The target is a response regulator from Cystobacterineae.

Target sequence: MGPVLIVDDEFGIVEAVRDLLSDEGYRTATALNGRDALERMRQERPSMILLDYMMPVLNGPGVLESMQKDPALRDVPVVMMSASPPDFWQHLPCAGFLPKPFDIEQLLDVVRRMIGPPPLTH

Starting nanobody, numbered sequentially along the chain: EVQLVESGGGLVQPGGSLRLSCAASGFIFRFFEMGWFRQAPGQEREFVALINVSGSNTDYSDSARGRFTISRDNAKNTVYLQMNSLKPEDTGVYFCAAEKVVPDRDGYEFDYWGQGTQVTVSS

Folding the sequences together gives this model.
């Protein structure tokens, strides 16, 4: 199972989400902007992406557009993170939305629905 | 135009099997969770089965678990429900539904719904 890639320009959010998902047993990777996110995706294909909608350099929709042009990435499920999802979000090439602000239970609900429970370690 | 078109329903004896299909168009199928729901006359629509976007994770109602199998073919934009060991209480209209994932959604408020296909289990 590839990592959950967490993409947000706010370091505090990225660090908190990484820690929460890692504590639950998910592998994680992080990026602080859309360009770095695309680079990370090409280095190791993620199992899913938590993608902030509004970011400098390359925003969430820009990342989605780039992913659709790449056959290796176009089927990776993306959950957009946004305070205000736009009215047309159902037509975006993403699998869901996680409204900001969110709590631990909302985050885990979305991740489990995308990729299932974390891999078991014994 | 979004369309979800169910097929494969019919009349079957108790203990029998049916395979339902739902063909989807008008949206990017691979990005939606797909589900099956059913409604008996005079009853509320109830959850039967759910499958995630990749097909790697499934969930079932207690009444469906062990008897029904949901699957999907993203290349054909189709979701399936294999129903085995059918009982009279399985009788109803079966609906295909599609949703994008959002937390805290109360009930089963899916984005798109099919018209339904009748399943009747009786002697």
């Amino acid at each position: 199972m590839g990592p959950v890639l967490i993409v947000d320009d706010e370091f505090g959010i990225v660090e908190a989400v990484r820690d929460l998902l890692s504590d639950e047993g998910y592998r994680t990777a992080t990026a602080l902007n859309g360009r770095d996110a695309l680079e990370r995706m090409r280095q190791e294909r993620p199992s899913m992406i938590l993608l902030d909608y509004m970011m400098p350099v390359l925003n969430g929709p820009g990342v989605l557009e780039s992913m659709q042009k790449d056959p290796a990435l176009r089927d990776v499920p993306v959950v957009m993170m946004s305070a205000s999802p736009p009215d047309f979000w159902q037509h975006l090439p993403c699998a869901g939305f996680l409204p900001k602000p969110f709590d631990i239970e909302q985050l885990l609900d979305v991740v489990r629905r995308m990729i299932g429970p974390p891999p078991l370690t014994h | 135009e979004v369309q979800l078109v169910e097929s494969g329903g019919g009349l079957v004896q108790p203990g029998g099997s049916l395979r339902l299909s739902c063909a989807a168009s008008g949206f990017i199928f691979r990005f939606f969770e797909m589900g099956w729901f059913r409604q008996a006359p005079g009853q509320e629509r109830e959850f039967v089965a759910l499958i995630n976007v990749s097909g790697s994770n499934t969930d079932y109602s207690d009444s469906a678990r062990g008897r029904f199998t949901i699957s999907r073919d993203n290349a054909k934009n189709t979701v399936y429900l294999q129903m085995n060991s059918l009982k009279p209480e399985d009788t109803g209209v079966y609906f295909c539904a599609a949703e994008k994932v959002v937390p805290d959604r109360d009930g089963y408020e899916f984005d798109y719904w099919g018209q339904g296909t009748q399943v009747t289990v009786s002697s």

All structures here are computed, and every statement about binding rests on a prediction, not a measurement.

The first variant makes Glu99→Arg + Asp104→Ser in the binder's CDR3. Glu99 forms a salt bridge with target Arg113, and Asp104 hydrogen-bonds to target Gln106. Predicted binding is about the same, so the starting design remains the running best. Arg99 puts a positive charge near Arg113, while the Ser104 backbone bonds to target Asp109. Binder Val53 and Ser56 also gain hydrogen bonds to the target's backbone, which may offset the lost salt bridge.

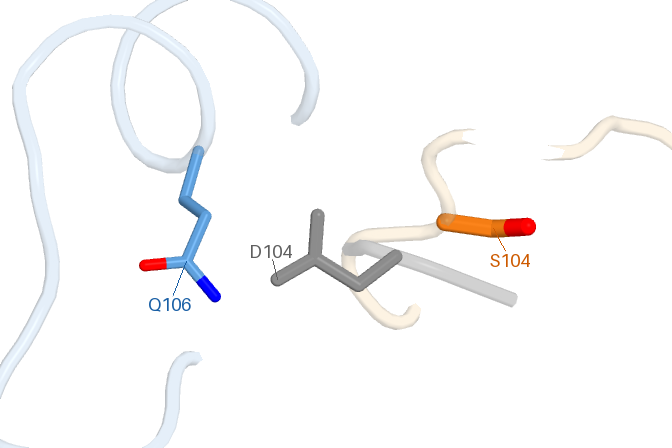
Asp104→Ser beside target Gln106, with the old side chain in gray, the new one in orange and the target in blue. These views use one predicted model apiece and draw its polar contacts as dashes; the discussion ignores those that don't recur across predictions.

Lys100→Trp + Asp111→Asn replaces a lysine that hydrogen-bonds to the backbone of target Trp89, Gln90, Leu92 and Cys94, and an aspartate that grazes Gln90. The variant is expected to be a far weaker binder. The model cannot place it reliably on the target. A likely reason is that tryptophan cannot reproduce the way lysine's amino group engages a cluster of backbone carbonyls.

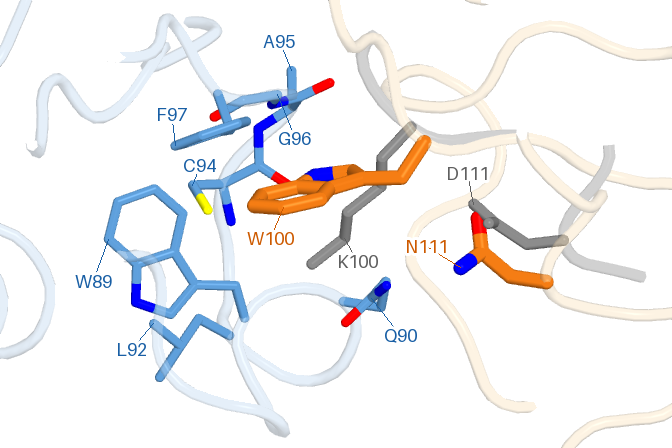
Lys100→Trp + Asp111→Asn with target Trp89, Gln90, Leu92 and Cys94.

Val101→Leu + Val102→Met enlarges two neighboring side chains. Binder Val101 pairs its backbone with target Ala95 and Phe97 and rests against Val110, Arg113 and Met114, while binder Val102 touches target Trp89 and bonds through its backbone to Arg113. The prediction hardly moves. Leu101 keeps the same partners, and Met102 lies against Trp89 and Phe97 without the Arg113 bond. Both sites appear to accept a somewhat larger nonpolar residue.

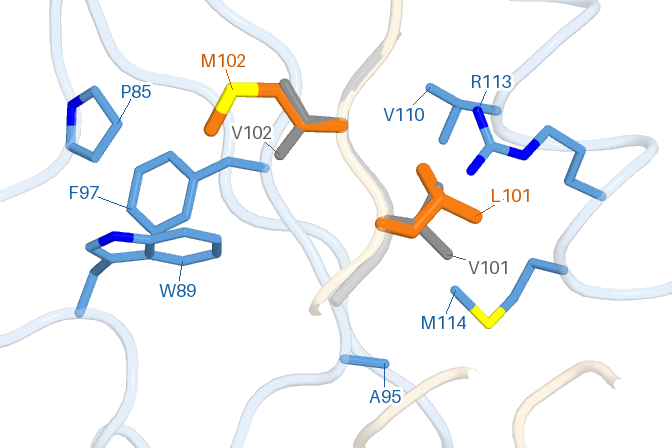
Val101→Leu + Val102→Met among target Trp89, Ala95, Phe97, Val110, Arg113 and Met114.

In Phe31→Ile + Asp104→Glu, the CDR1 ring being replaced covers target Pro93, Cys94 and Ala95, and the aspartate bonds to target Gln106. This variant comes out about level with the running best in the prediction. Ile31 covers the same patch, and Glu104 finds no lasting partner, suggesting that neither the aromatic ring nor the Gln106 bond is essential.

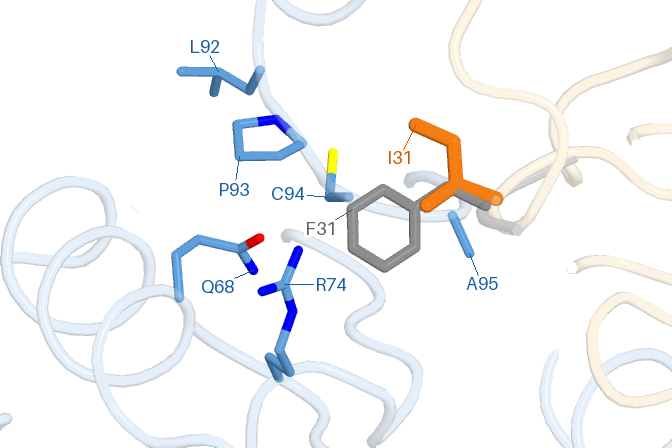
Phe31→Ile next to target Pro93, Cys94 and Ala95.

Pro103→Gln + Asp104→Ser changes that aspartate along with a proline nestled among target Leu98, Pro99, Gln106 and Val110. The modelled interaction gets weaker. Gln103 hydrogen-bonds to target Phe97 and Asp109 but gives up the packing against Leu98, Pro99 and Gln106, and binder residues 100 to 102 also lose contacts. Since Ser104 was tolerated in another pairing, the loss of proline's rigid, nonpolar ring is the likelier cause.

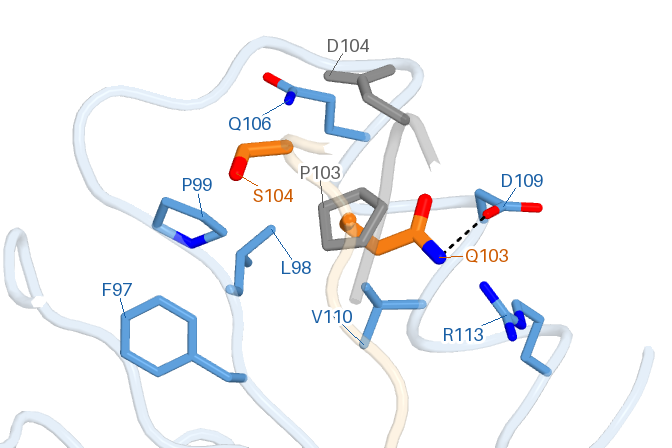
Pro103→Gln + Asp104→Ser with target Phe97, Leu98, Pro99, Gln106, Asp109 and Val110.

Glu33→Arg + Glu99→Phe replaces both binder glutamates that form salt bridges with target Arg113. It is predicted to bind far more weakly. No dependable bound arrangement emerges, plausibly because Arg113 loses its acidic partners and would face another arginine instead.

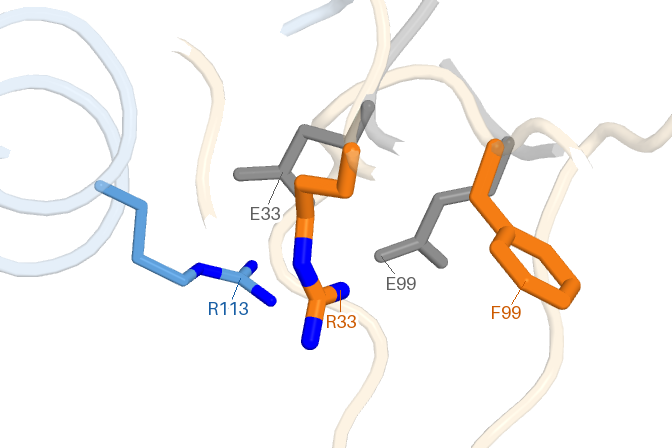
Glu33→Arg + Glu99→Phe around target Arg113.

Arg30→Glu + Asp111→Glu reverses the charge of a CDR1 residue that hydrogen-bonds to target Gln68 and pairs with target Asp75, and lengthens the acid near target Gln90. The variant comes out behind in the prediction. Glu30 holds no steady contact, while Glu111 still only brushes Gln90. The lost arginine interactions probably explain this, as an acid is a poor partner for Asp75.

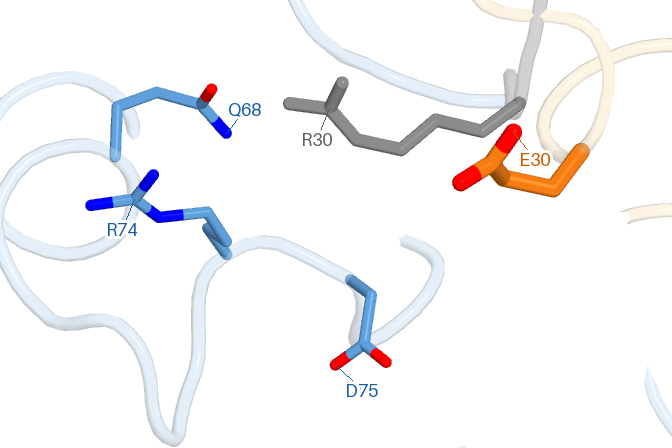
Arg30→Glu near target Gln68, Arg74 and Asp75.

With Lys100→Val + Asp104→Asn, the edits fall on the lysine that bonds to the target backbone between Trp89 and Cys94, and on the partner of target Gln106. Predicted binding is much weaker, and the placement of the nanobody becomes uncertain. Valine's short side chain has no hydrogen-bond donor, and position 104 has tolerated other edits, so suspicion falls on position 100.

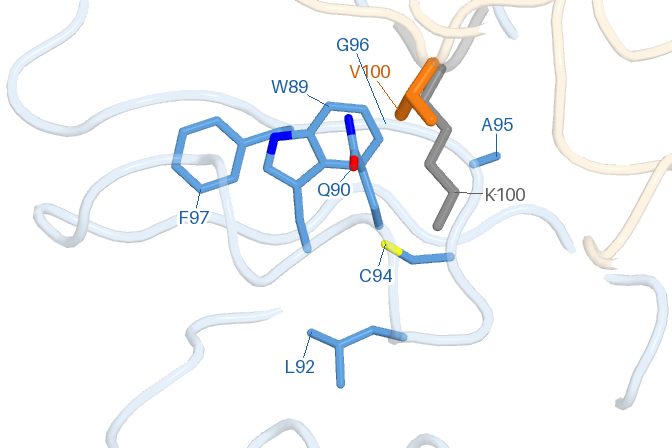
Lys100→Val with target Trp89, Gln90, Leu92 and Cys94.

Val101→Trp + Asp111→Asn puts a large ring where valine meets target Val110, Arg113 and Met114, and neutralizes the acid beside target Gln90. The modelled interaction gets far weaker. Trp101 keeps the backbone pairing and adds packing against target Phe97 and Leu98, while Asn111 has no stable partner. However, binder Glu99 and Val102 lose their bonds to Arg113, and binder Lys100 leaves target Ala95. The extra bulk seems to unsettle its neighbors.

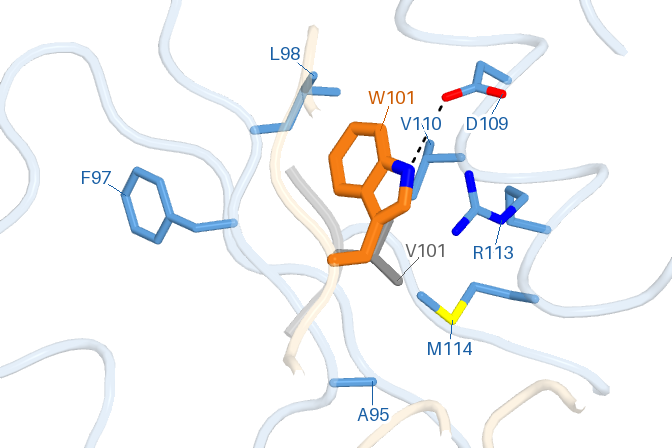
Val101→Trp among target Phe97, Leu98, Val110, Arg113 and Met114.

Asn57→Thr + Lys100→Ser alters a CDR2 residue in light contact with target Arg112, together with the backbone-binding lysine. This variant falls far behind in the prediction and has no reliable binding geometry. Serine can donate a hydrogen bond, but it is uncharged and probably too short to reach the carbonyls that lysine engages.

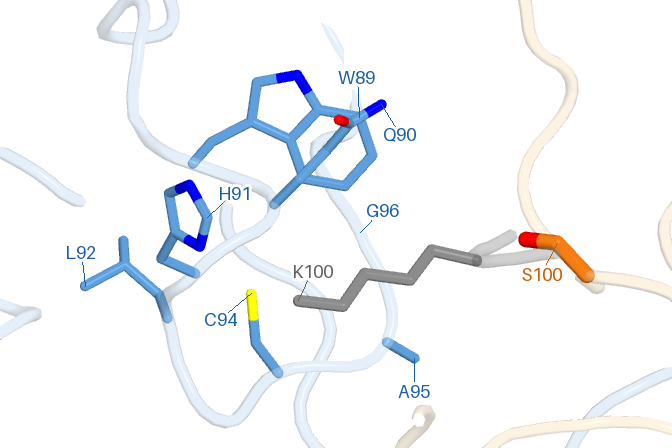
Lys100→Ser with target Trp89, Gln90, His91, Leu92 and Cys94.

Phe31→Gly + Pro103→Gln removes the side chain covering target Pro93 to Ala95 and replaces the proline against target Leu98 and Pro99. A much weaker binder is expected. The complex is too uncertain for contacts to be read. The drop exceeds that of the earlier Gln103 variant, which suggests an added cost from stripping nonpolar contact out of CDR1.

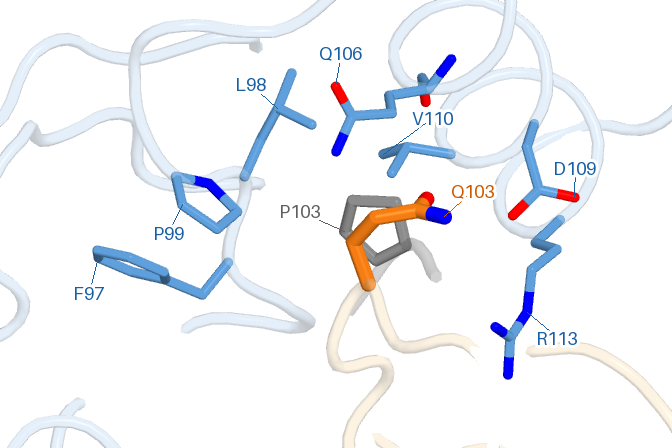
Pro103→Gln beside target Leu98, Pro99, Gln106 and Val110.

Glu33→Asp + Tyr112→Asn shortens an acid paired with target Arg113 and replaces a binder tyrosine that skims target Gln90. The variant is predicted to bind much more weakly. Asp33 retains the salt bridge, Asn112 makes no steady contact, and binder Lys100 stops packing against Gln90. These small contact changes do not explain so large a loss.

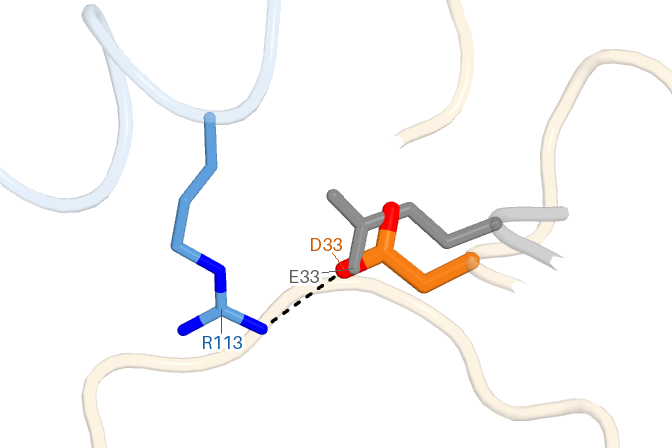
Glu33→Asp beside target Arg113.

Arg30→Trp + Phe31→Tyr edits the arginine that bonds to target Gln68 and Asp75 and the ring over target Pro93 to Ala95. Modelled binding weakens. Trp30 lies against target Arg74 and Asp75, while Tyr31 picks up a hydrogen bond to Gln68 and loses Ala95. The new contacts apparently do not make up for those lost, including the salt bridge.

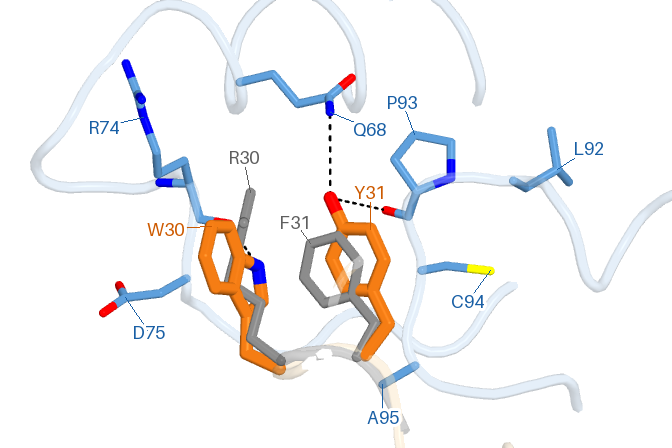
Arg30→Trp + Phe31→Tyr with target Gln68, Arg74, Asp75, Pro93, Cys94 and Ala95.

In Arg30→Asn + Pro103→Tyr, the same arginine changes along with the proline seated against target Leu98, Pro99, Gln106 and Val110. The prediction puts this variant far behind the running best, with no trustworthy model of the complex. Asparagine cannot form the salt bridge to target Asp75, and tyrosine may be too large for the proline's site, but the effects cannot be separated.

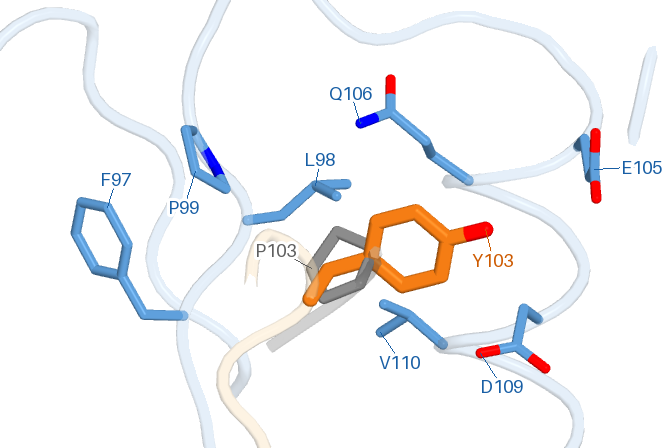
Pro103→Tyr among target Leu98, Pro99, Gln106 and Val110.

Phe32→Gln + Val101→His introduces polar side chains at a position that grazes target Gln90 and at the valine facing target Val110, Arg113 and Met114. It is expected to be a weaker binder. Gln32 has no lasting contact. His101 keeps valine's contacts and adds hydrogen bonds to target Asp109 and Arg113, and the region around CDR2 gains contacts, but binder Val102 loses its Arg113 bond. Burying a polar ring on this largely nonpolar patch may cost more than the new bonds return.

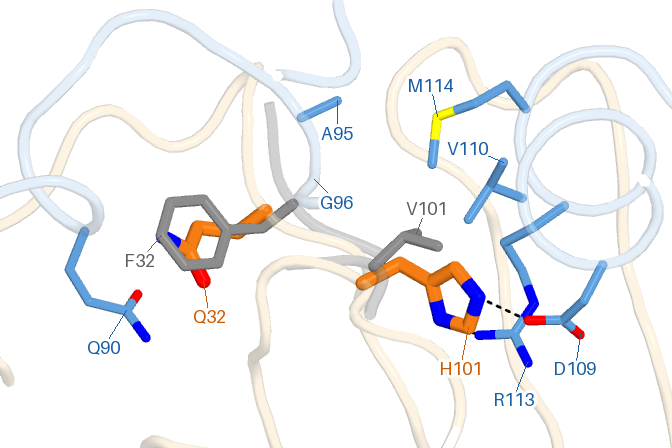
Phe32→Gln + Val101→His with target Gln90, Asp109, Val110, Arg113 and Met114.

Asn57→Val + Asp104→Ser replaces the asparagine at the edge of target Arg112 and the aspartate bonded to target Gln106. The variant is predicted to bind more tightly and becomes the running best, so both edits carry forward. Val57 lightly touches target Arg112, Ile115 and Gly116, and Ser104 brushes target Asp109 and Arg113. Such faint contacts offer no clear explanation. A nonpolar group near Ile115 and less negative charge near Asp109 could each help.

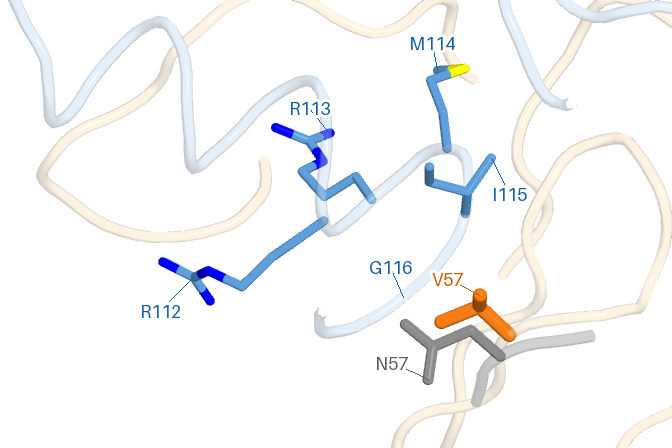
Asn57→Val alongside the target stretch from Arg112 to Gly116.

On this background, Val102→Thr + Arg105→Leu changes a valine that now touches target Trp89 and Phe97 and bonds to target Arg113, plus an arginine with no steady partner. Predicted binding is essentially unchanged, and neither edit is kept. Thr102 retains Trp89 and the backbone bond but loses Phe97, while Leu105 settles against target Glu105 and Asp109. The changes may be minor or may cancel.

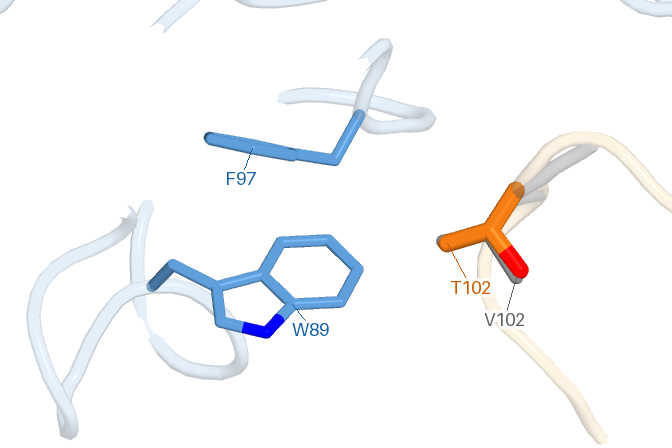
Val102→Thr beside target Trp89 and Phe97.

Phe32→Tyr + Asp111→Lys edits two binder residues that have no stable target contact in the running best. The variant comes out ahead in the prediction, and both edits are kept. Lys111 hydrogen-bonds to target Gln90, which Tyr32 also lightly touches. Lysine's long reach and amino group plausibly supply a bond that Asp, Asn and Glu do not show here, although a contribution from Tyr32 cannot be excluded.

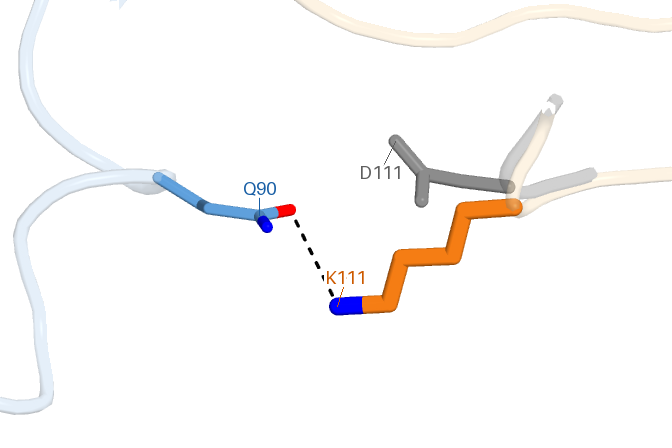
Asp111→Lys beside target Gln90.

The best design overall carries Phe32→Tyr + Asn57→Val + Asp104→Ser + Asp111→Lys. It is predicted to bind more tightly than the starting nanobody, with moderate confidence in the modelled interface.

Final sequence: EVQLVESGGGLVQPGGSLRLSCAASGFIFRFYEMGWFRQAPGQEREFVALINVSGSVTDYSDSARGRFTISRDNAKNTVYLQMNSLKPEDTGVYFCAAEKVVPSRDGYEFKYWGQGTQVTVSS

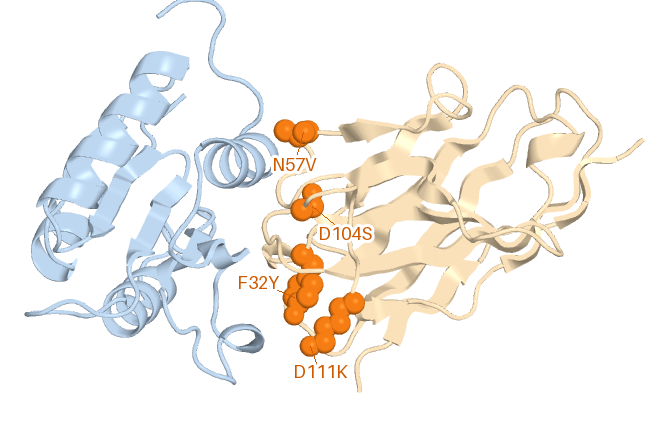
The final complex, with the target in pale blue, the binder in pale orange and the side chains that differ from the start as orange spheres.

Against this target, the predictions favor a CDR3 that pairs its backbone with the target strand at Ala95 and Phe97. Binder position 100 calls for lysine to reach the backbone carbonyls around target Gln90, Leu92 and Cys94. Position 101 suits a modest aliphatic residue, valine or leucine, and position 103 suits proline. In CDR1, the predictions favor Arg30 for target Gln68 and Asp75, phenylalanine or isoleucine at 31 over target Pro93, and Glu33 facing target Arg113.

Binder positions 102 and 104 are more permissive, and the predicted gains come from the margins of the interface, with Val57 plus Ser104 and Tyr32 plus Lys111. Because all edits come in pairs, preferences at single positions remain inferences. The predictions argue against replacing Lys100, putting bulky or polar side chains at 101 or 103, removing the charge at 30 or the side chain at 31, combining Asp33 with Asn112, and leaving target Arg113 without an acidic partner.